# Mutating a minibinder against molybdopterin synthase sulfur carrier subunit

The target was the molybdopterin synthase sulfur carrier subunit from a Gemmatimonadota bacterium.

Target sequence: MSLRVQTLLFAAYRDLAGTGSVEVDLRDGATVADLVSALRSRGGGFARLPEQPAVAVNHRYARPDRPLSAGDEVALIPPVAGG

Starting binder sequence: MMSREEIINEIAKIAEEVIKELKEAKDEEEVREIIVEGLFKIYEVLRKNDITPELKSELRSLIAGIFMKYIGKESGEKGRNYLRALRILEEVIR

The predicted pose of the binder on its target:
Amino acid sequence: MSLRVQTLLFAAYRDLAGTGSVEVDLRDGATVADLVSALRSRGGGFARLPEQPAVAVNHRYARPDRPLSAGDEVALIPPVAGG
Amino acid sequence: MMSREEIINEIAKIAEEVIKELKEAKDEEEVREIIVEGLFKIYEVLRKNDITPELKSELRSLIAGIFMKYIGKESGEKGRNYLRALRILEEVIR
């Protein structure tokens, strides 16, 4: 059982990963936190992504425990530049 | 496909809307939602149109010019929120 989600990467995250978009296969019931863990487990530049980045699902900020569904559009929101 | 002028006008409109909404935002959750909505509105414009590197540079300058008008007028938390939005929206266009 799996679901596939598209993850958008902007700015420094795009540079680290070497791509602006990646599809991630996840188990049914996977959360935002599971998606981030799966991304970082790809190794290379992906392993340099933060453990707890700001994440949006379908254009809305999502908590790490939000469950994902097939067809969800996920984005890692660039770091807040505030200091 | 939007024309060059239409793209510039739409991006300017989005930036002004973000500023207007941030001016009235009451808590951190509203600030975050406003910025994310602005991010995706800009992303949709860029995705649906053929954006040259030269136009991208122009759009980043446009957004910065719009936001800088307001950053210097607001002290404290509101000024910081405008700066947060500016940095995120510029990075989407990069």

All structures here were modeled, so every effect on binding is a prediction rather than a measurement.

## Trial 1: V36Y

I'd call V36Y a heavy loser for predicted binding. On binder helix 2, V36 had nestled against target H59, Y61 and I77. With tyrosine, the complex could not be modeled with confidence, perhaps because the ring was too large for that space.

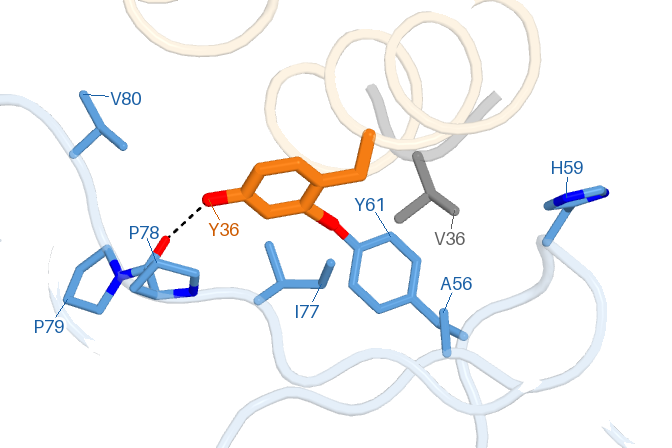
V36Y near target H59, Y61 and I77, with the old side chain gray, the new one orange and target residues blue. Dashes in these pictures mark polar contacts in a single prediction; the description keeps to bonds found in a majority of the models.

## Trial 2: R32M

Variant R32M showed a large gain in predicted affinity and became the incumbent. Both side chains lay against target Y61 from helix 2, but flexible, uncharged methionine probably suited the ring better. Nearby, binder E29 gained packing on Y61 and a salt bridge to target R63, while binder E33 gained a hydrogen bond to the Y61 backbone.

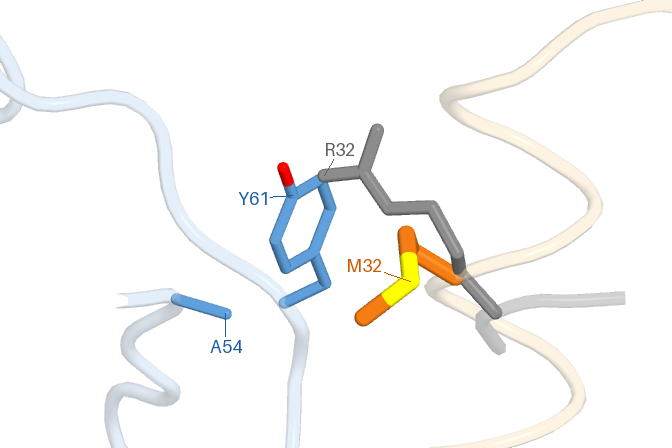
R32M beside target A54 and Y61.

## Trial 3: M32F+E44Q

Judged against the incumbent, M32F+E44Q bound far more weakly in the prediction. Phenylalanine reached target A54 and I77 as well as Y61, while position 44, further along helix 2, merely went from grazing target H59 to grazing E73. The recently gained salt bridge and backbone hydrogen bond both disappeared. The rigid ring may have shifted the helix, though neither mutation was tested alone.

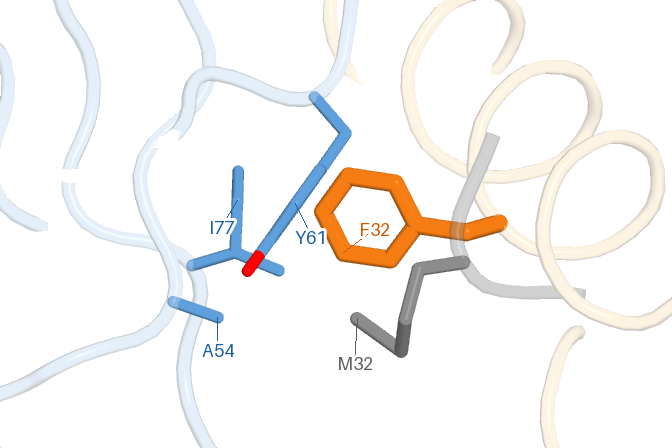
M32F among target A54, Y61 and I77.

## Trial 4: I7V

I'd call I7V neutral for predicted binding, and it was not kept. Neither side chain at this helix 1 position made lasting contact with the target.

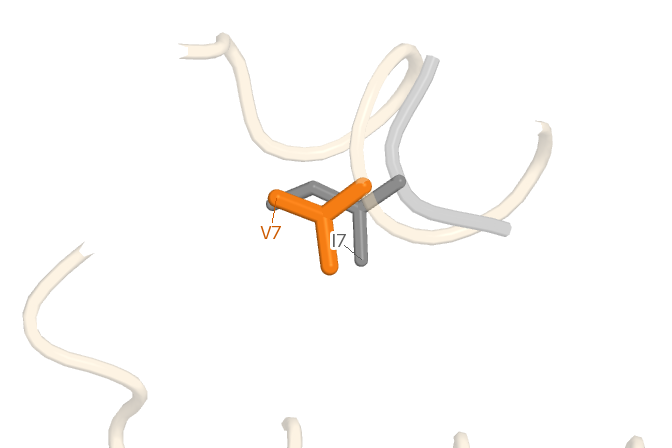
I7V, with no target residue near enough to draw.

## Trial 5: E91V

Variant E91V lost predicted affinity. On helix 4, glutamate had rested against target A11 and P78, whereas valine touched F10 and P78. Across the interface, binder E33 lost its salt bridge to target R60 and its hydrogen bond to the Y61 backbone, suggesting that the short, branched replacement changed how the binder sat.

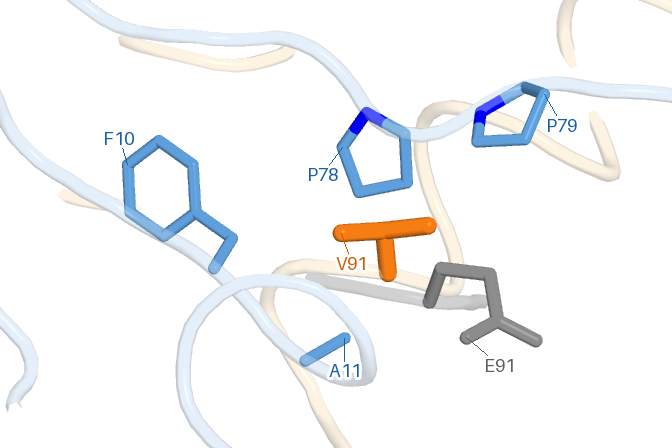
E91V near target F10, A11 and P78.

## Trial 6: F40Y

Compared with the incumbent, F40Y weakened modeled binding. From helix 2, phenylalanine had covered target A56, H59 and A75, but tyrosine retained only H59. Binder V92 also came away from target F10. I suspect the added hydroxyl was hard to accommodate near the alanines.

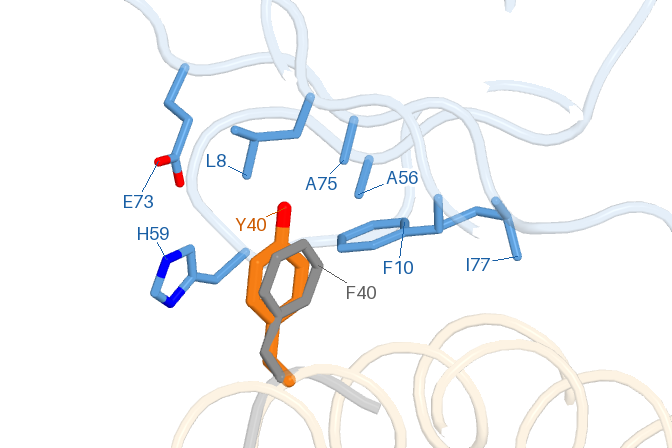
F40Y near target A56, H59 and A75.

## Trial 7: E33Q+F40H

I'd call E33Q+F40H a draw for predicted binding, so the incumbent stayed. On helix 2, glutamine gave up the salt bridge to target R60 but hydrogen-bonded to the backbone of H59 as well as Y61. Histidine kept H59 while losing target A56 and A75. Better hydrogen bonding may have offset poorer packing, but the pair could not establish that.

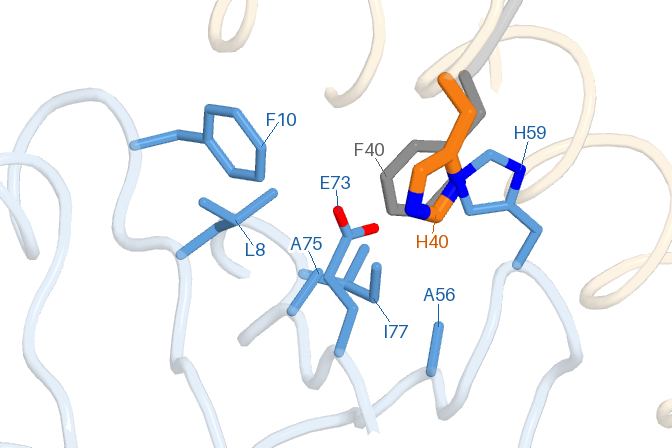
F40H near target A56, H59 and A75.

## Trial 8: E33N+V36A

Variant E33N+V36A gained predicted affinity and was carried forward alongside R32M. Asparagine kept the hydrogen bond to the target Y61 backbone while giving up R60. Alanine touched only R60, where valine had also reached Y61 and I77. Smaller side chains may have let helix 2 settle more comfortably, although neither could take sole credit. The salt bridge from position 33 appeared dispensable.

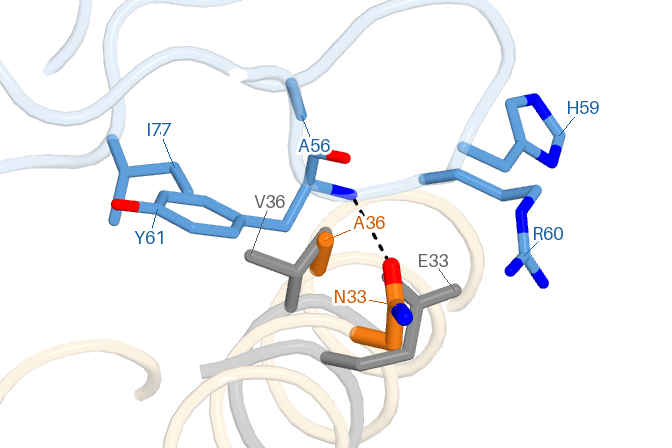
V36A and E33N near target R60, Y61 and I77.

## Trial 9: R84Q

Set against the incumbent, R84Q left predicted binding about the same and was dropped. Arginine and glutamine both just brushed target V80 from helix 4, so the charge probably contributed little.

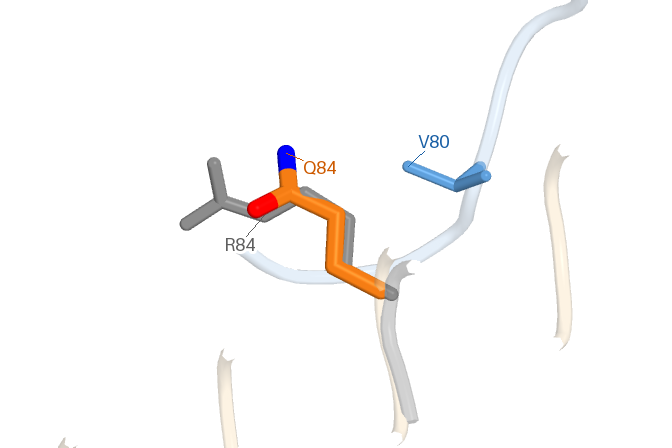
R84Q beside target V80.

## Trial 10: N33F

I'd call N33F a big loser for modeled binding. Phenylalanine leaned on target R60, but its side chain could not replace asparagine's hydrogen bond to the Y61 backbone. Binder A36 also lost touch with R60. This position seemed to need a polar group more than extra nonpolar surface.

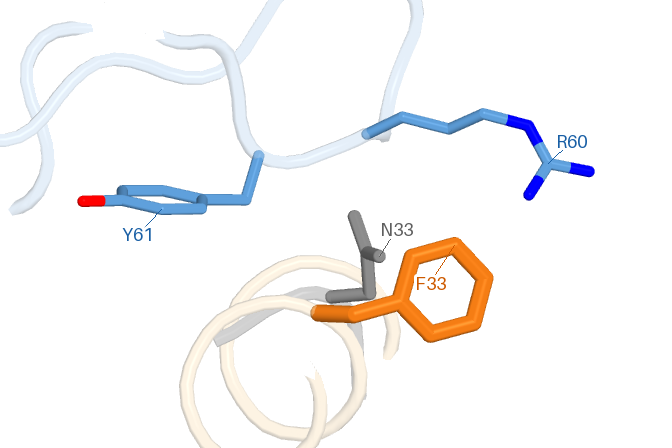
N33F beside target R60 and Y61.

## Trial 11: E91I

Variant E91I suffered a large loss in predicted affinity. Isoleucine touched target A11 and P78 just as glutamate had, so the contacts did not explain the drop. Together with E91V, it suggested that branched, nonpolar side chains were a poor match here.

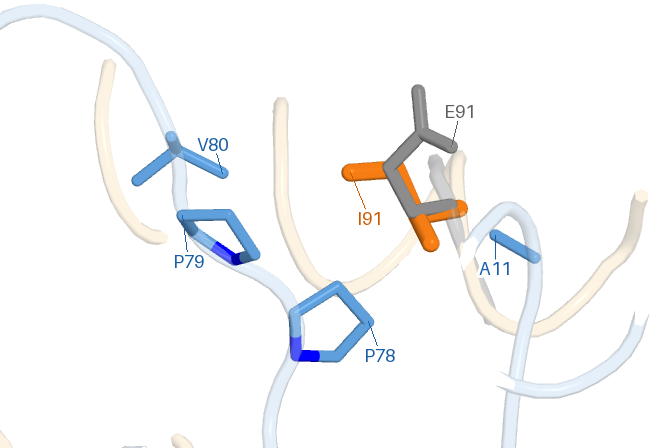
E91I near target A11 and P78.

## Trial 12: R47K+I88T

Relative to the incumbent, R47K+I88T diminished predicted binding. Position 47 on helix 2 had no persistent target contact before or after. On helix 4, isoleucine had packed against target I77 and V80, whereas threonine only skimmed these and P78. Placing a smaller, polar residue on that hydrophobic patch was the likelier cause, though it was not isolated.

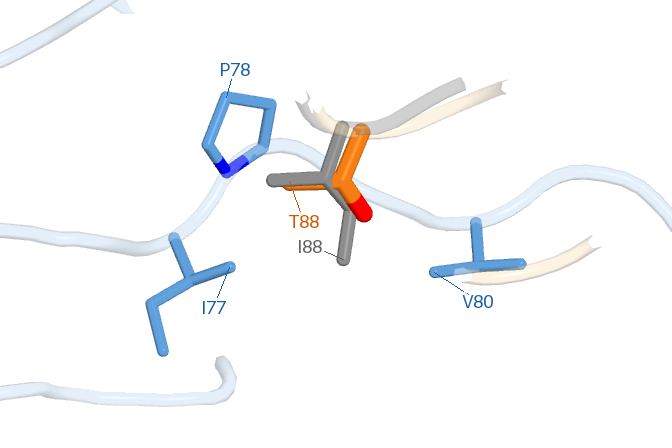
I88T near target I77, P78 and V80.

## Trial 13: E91Q

I'd call E91Q a winner for predicted binding, and it joined the incumbent. Glutamine preserved the packing on target A11 and P78 and added a hydrogen bond to the P79 backbone. Its amide can donate to a backbone carbonyl, which charged glutamate, valine and isoleucine side chains cannot. That plausibly explained the gain.

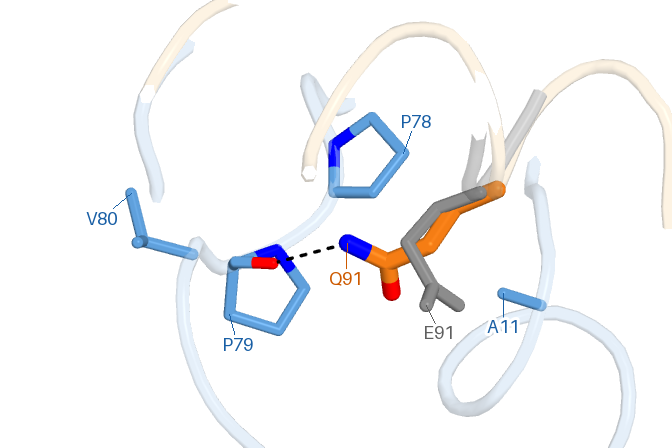
E91Q near target A11, P78 and P79.

## Trial 14: I88L

Variant I88L showed a steep fall in computed affinity. Leucine still met target I77 and V80, but helix 2 suffered: binder M32, A36 and L39 lost target I77, R60 and F10, respectively, although binder F40 gained L8. Moving the side chain's branch point may have disturbed how the helices fitted the target together.

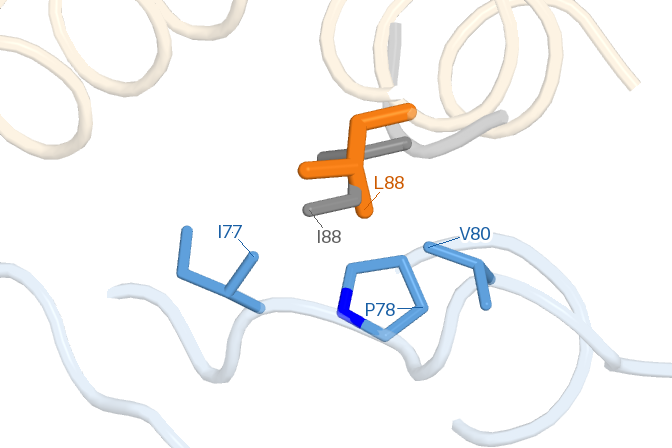
I88L near target I77 and V80.

## Trial 15: L39I+V92L

Judged against the incumbent, L39I+V92L was predicted to bind much more weakly. Position 39 on helix 2 still touched target F10 and I77, and position 92 on helix 4 still touched F10. However, binder Q91 lost its packing on target P78, and the backbone of binder R94 lost a hydrogen bond to target R14. Shape around F10 seemed to matter, though either mutation could have been responsible.

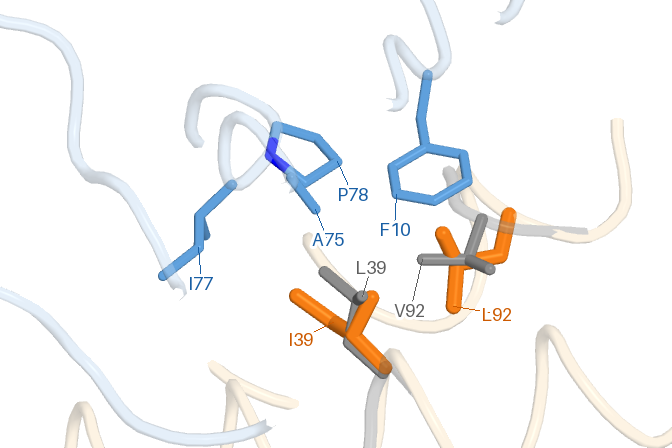
L39I and V92L near target F10, I77 and P78.

## Trial 16: F40N+R84M

I'd call F40N+R84M a loser for predicted binding. Asparagine touched and hydrogen-bonded to target H59 but abandoned phenylalanine's contacts with E73 and A75. Methionine lay against target V80 as arginine had, and a new salt bridge joined binder R94 to target D15. Given the earlier tolerance at position 84, losing the ring was the more probable cause.

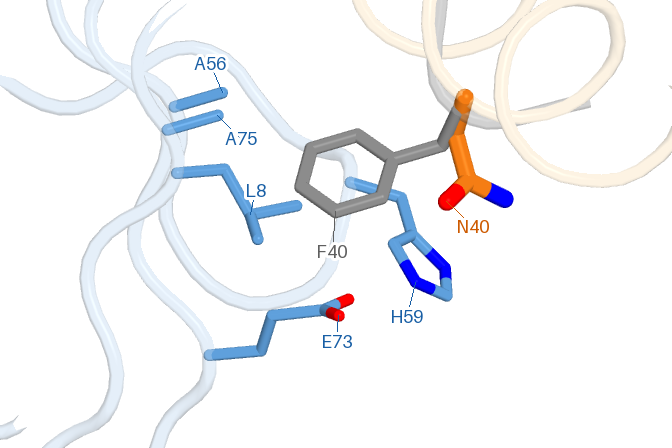
F40N near target H59, E73 and A75.

## The final design

The best design carried R32M+E33N+V36A+E91Q. It had a confidently modeled interface and was predicted to bind far better than the starting design.

Final binder sequence: MMSREEIINEIAKIAEEVIKELKEAKDEEEVMNIIAEGLFKIYEVLRKNDITPELKSELRSLIAGIFMKYIGKESGEKGRNYLRALRILEQVIR

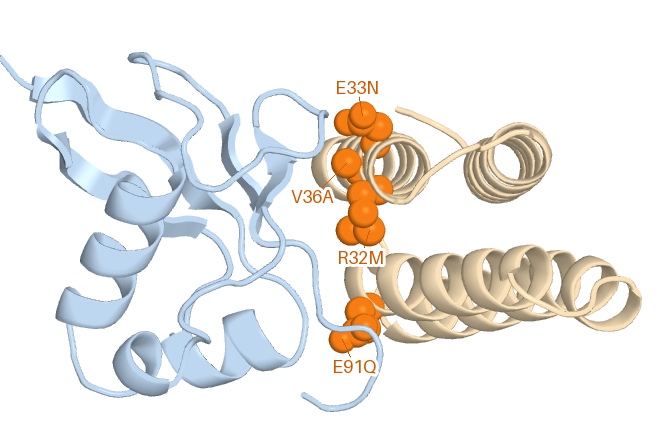
The final complex, with the target pale blue, the binder pale orange and the mutated side chains as orange spheres.

## What this target wants

The predictions favored closely fitted nonpolar side chains on binder helices 2 and 4, flanked by amides that reached the target backbone. On helix 2, that meant methionine at 32 against target Y61 and I77, asparagine at 33 bonding to the Y61 backbone, and a small residue at 36. Phenylalanine at 40 covered target H59, E73 and A75, with histidine tolerated alongside E33Q. Binder E37 paired with target R60 and binder Y43 covered target L8 and F10, though neither was varied.

On helix 4, the models favored isoleucine at 88 against target I77 and V80, and glutamine at 91 bonding to the P79 backbone. They also supported keeping binder L39 and V92 around target F10. Binder positions 7 and 84 tolerated the single mutations tried.

The predictions argued against aromatic rings at 33 and 36, and possibly 32, as well as tyrosine at 40 and branched nonpolar residues at 91. Even exchanging isoleucine for leucine at 88 was costly in the models, so hydrophobicity appeared to help only when the shape also fitted.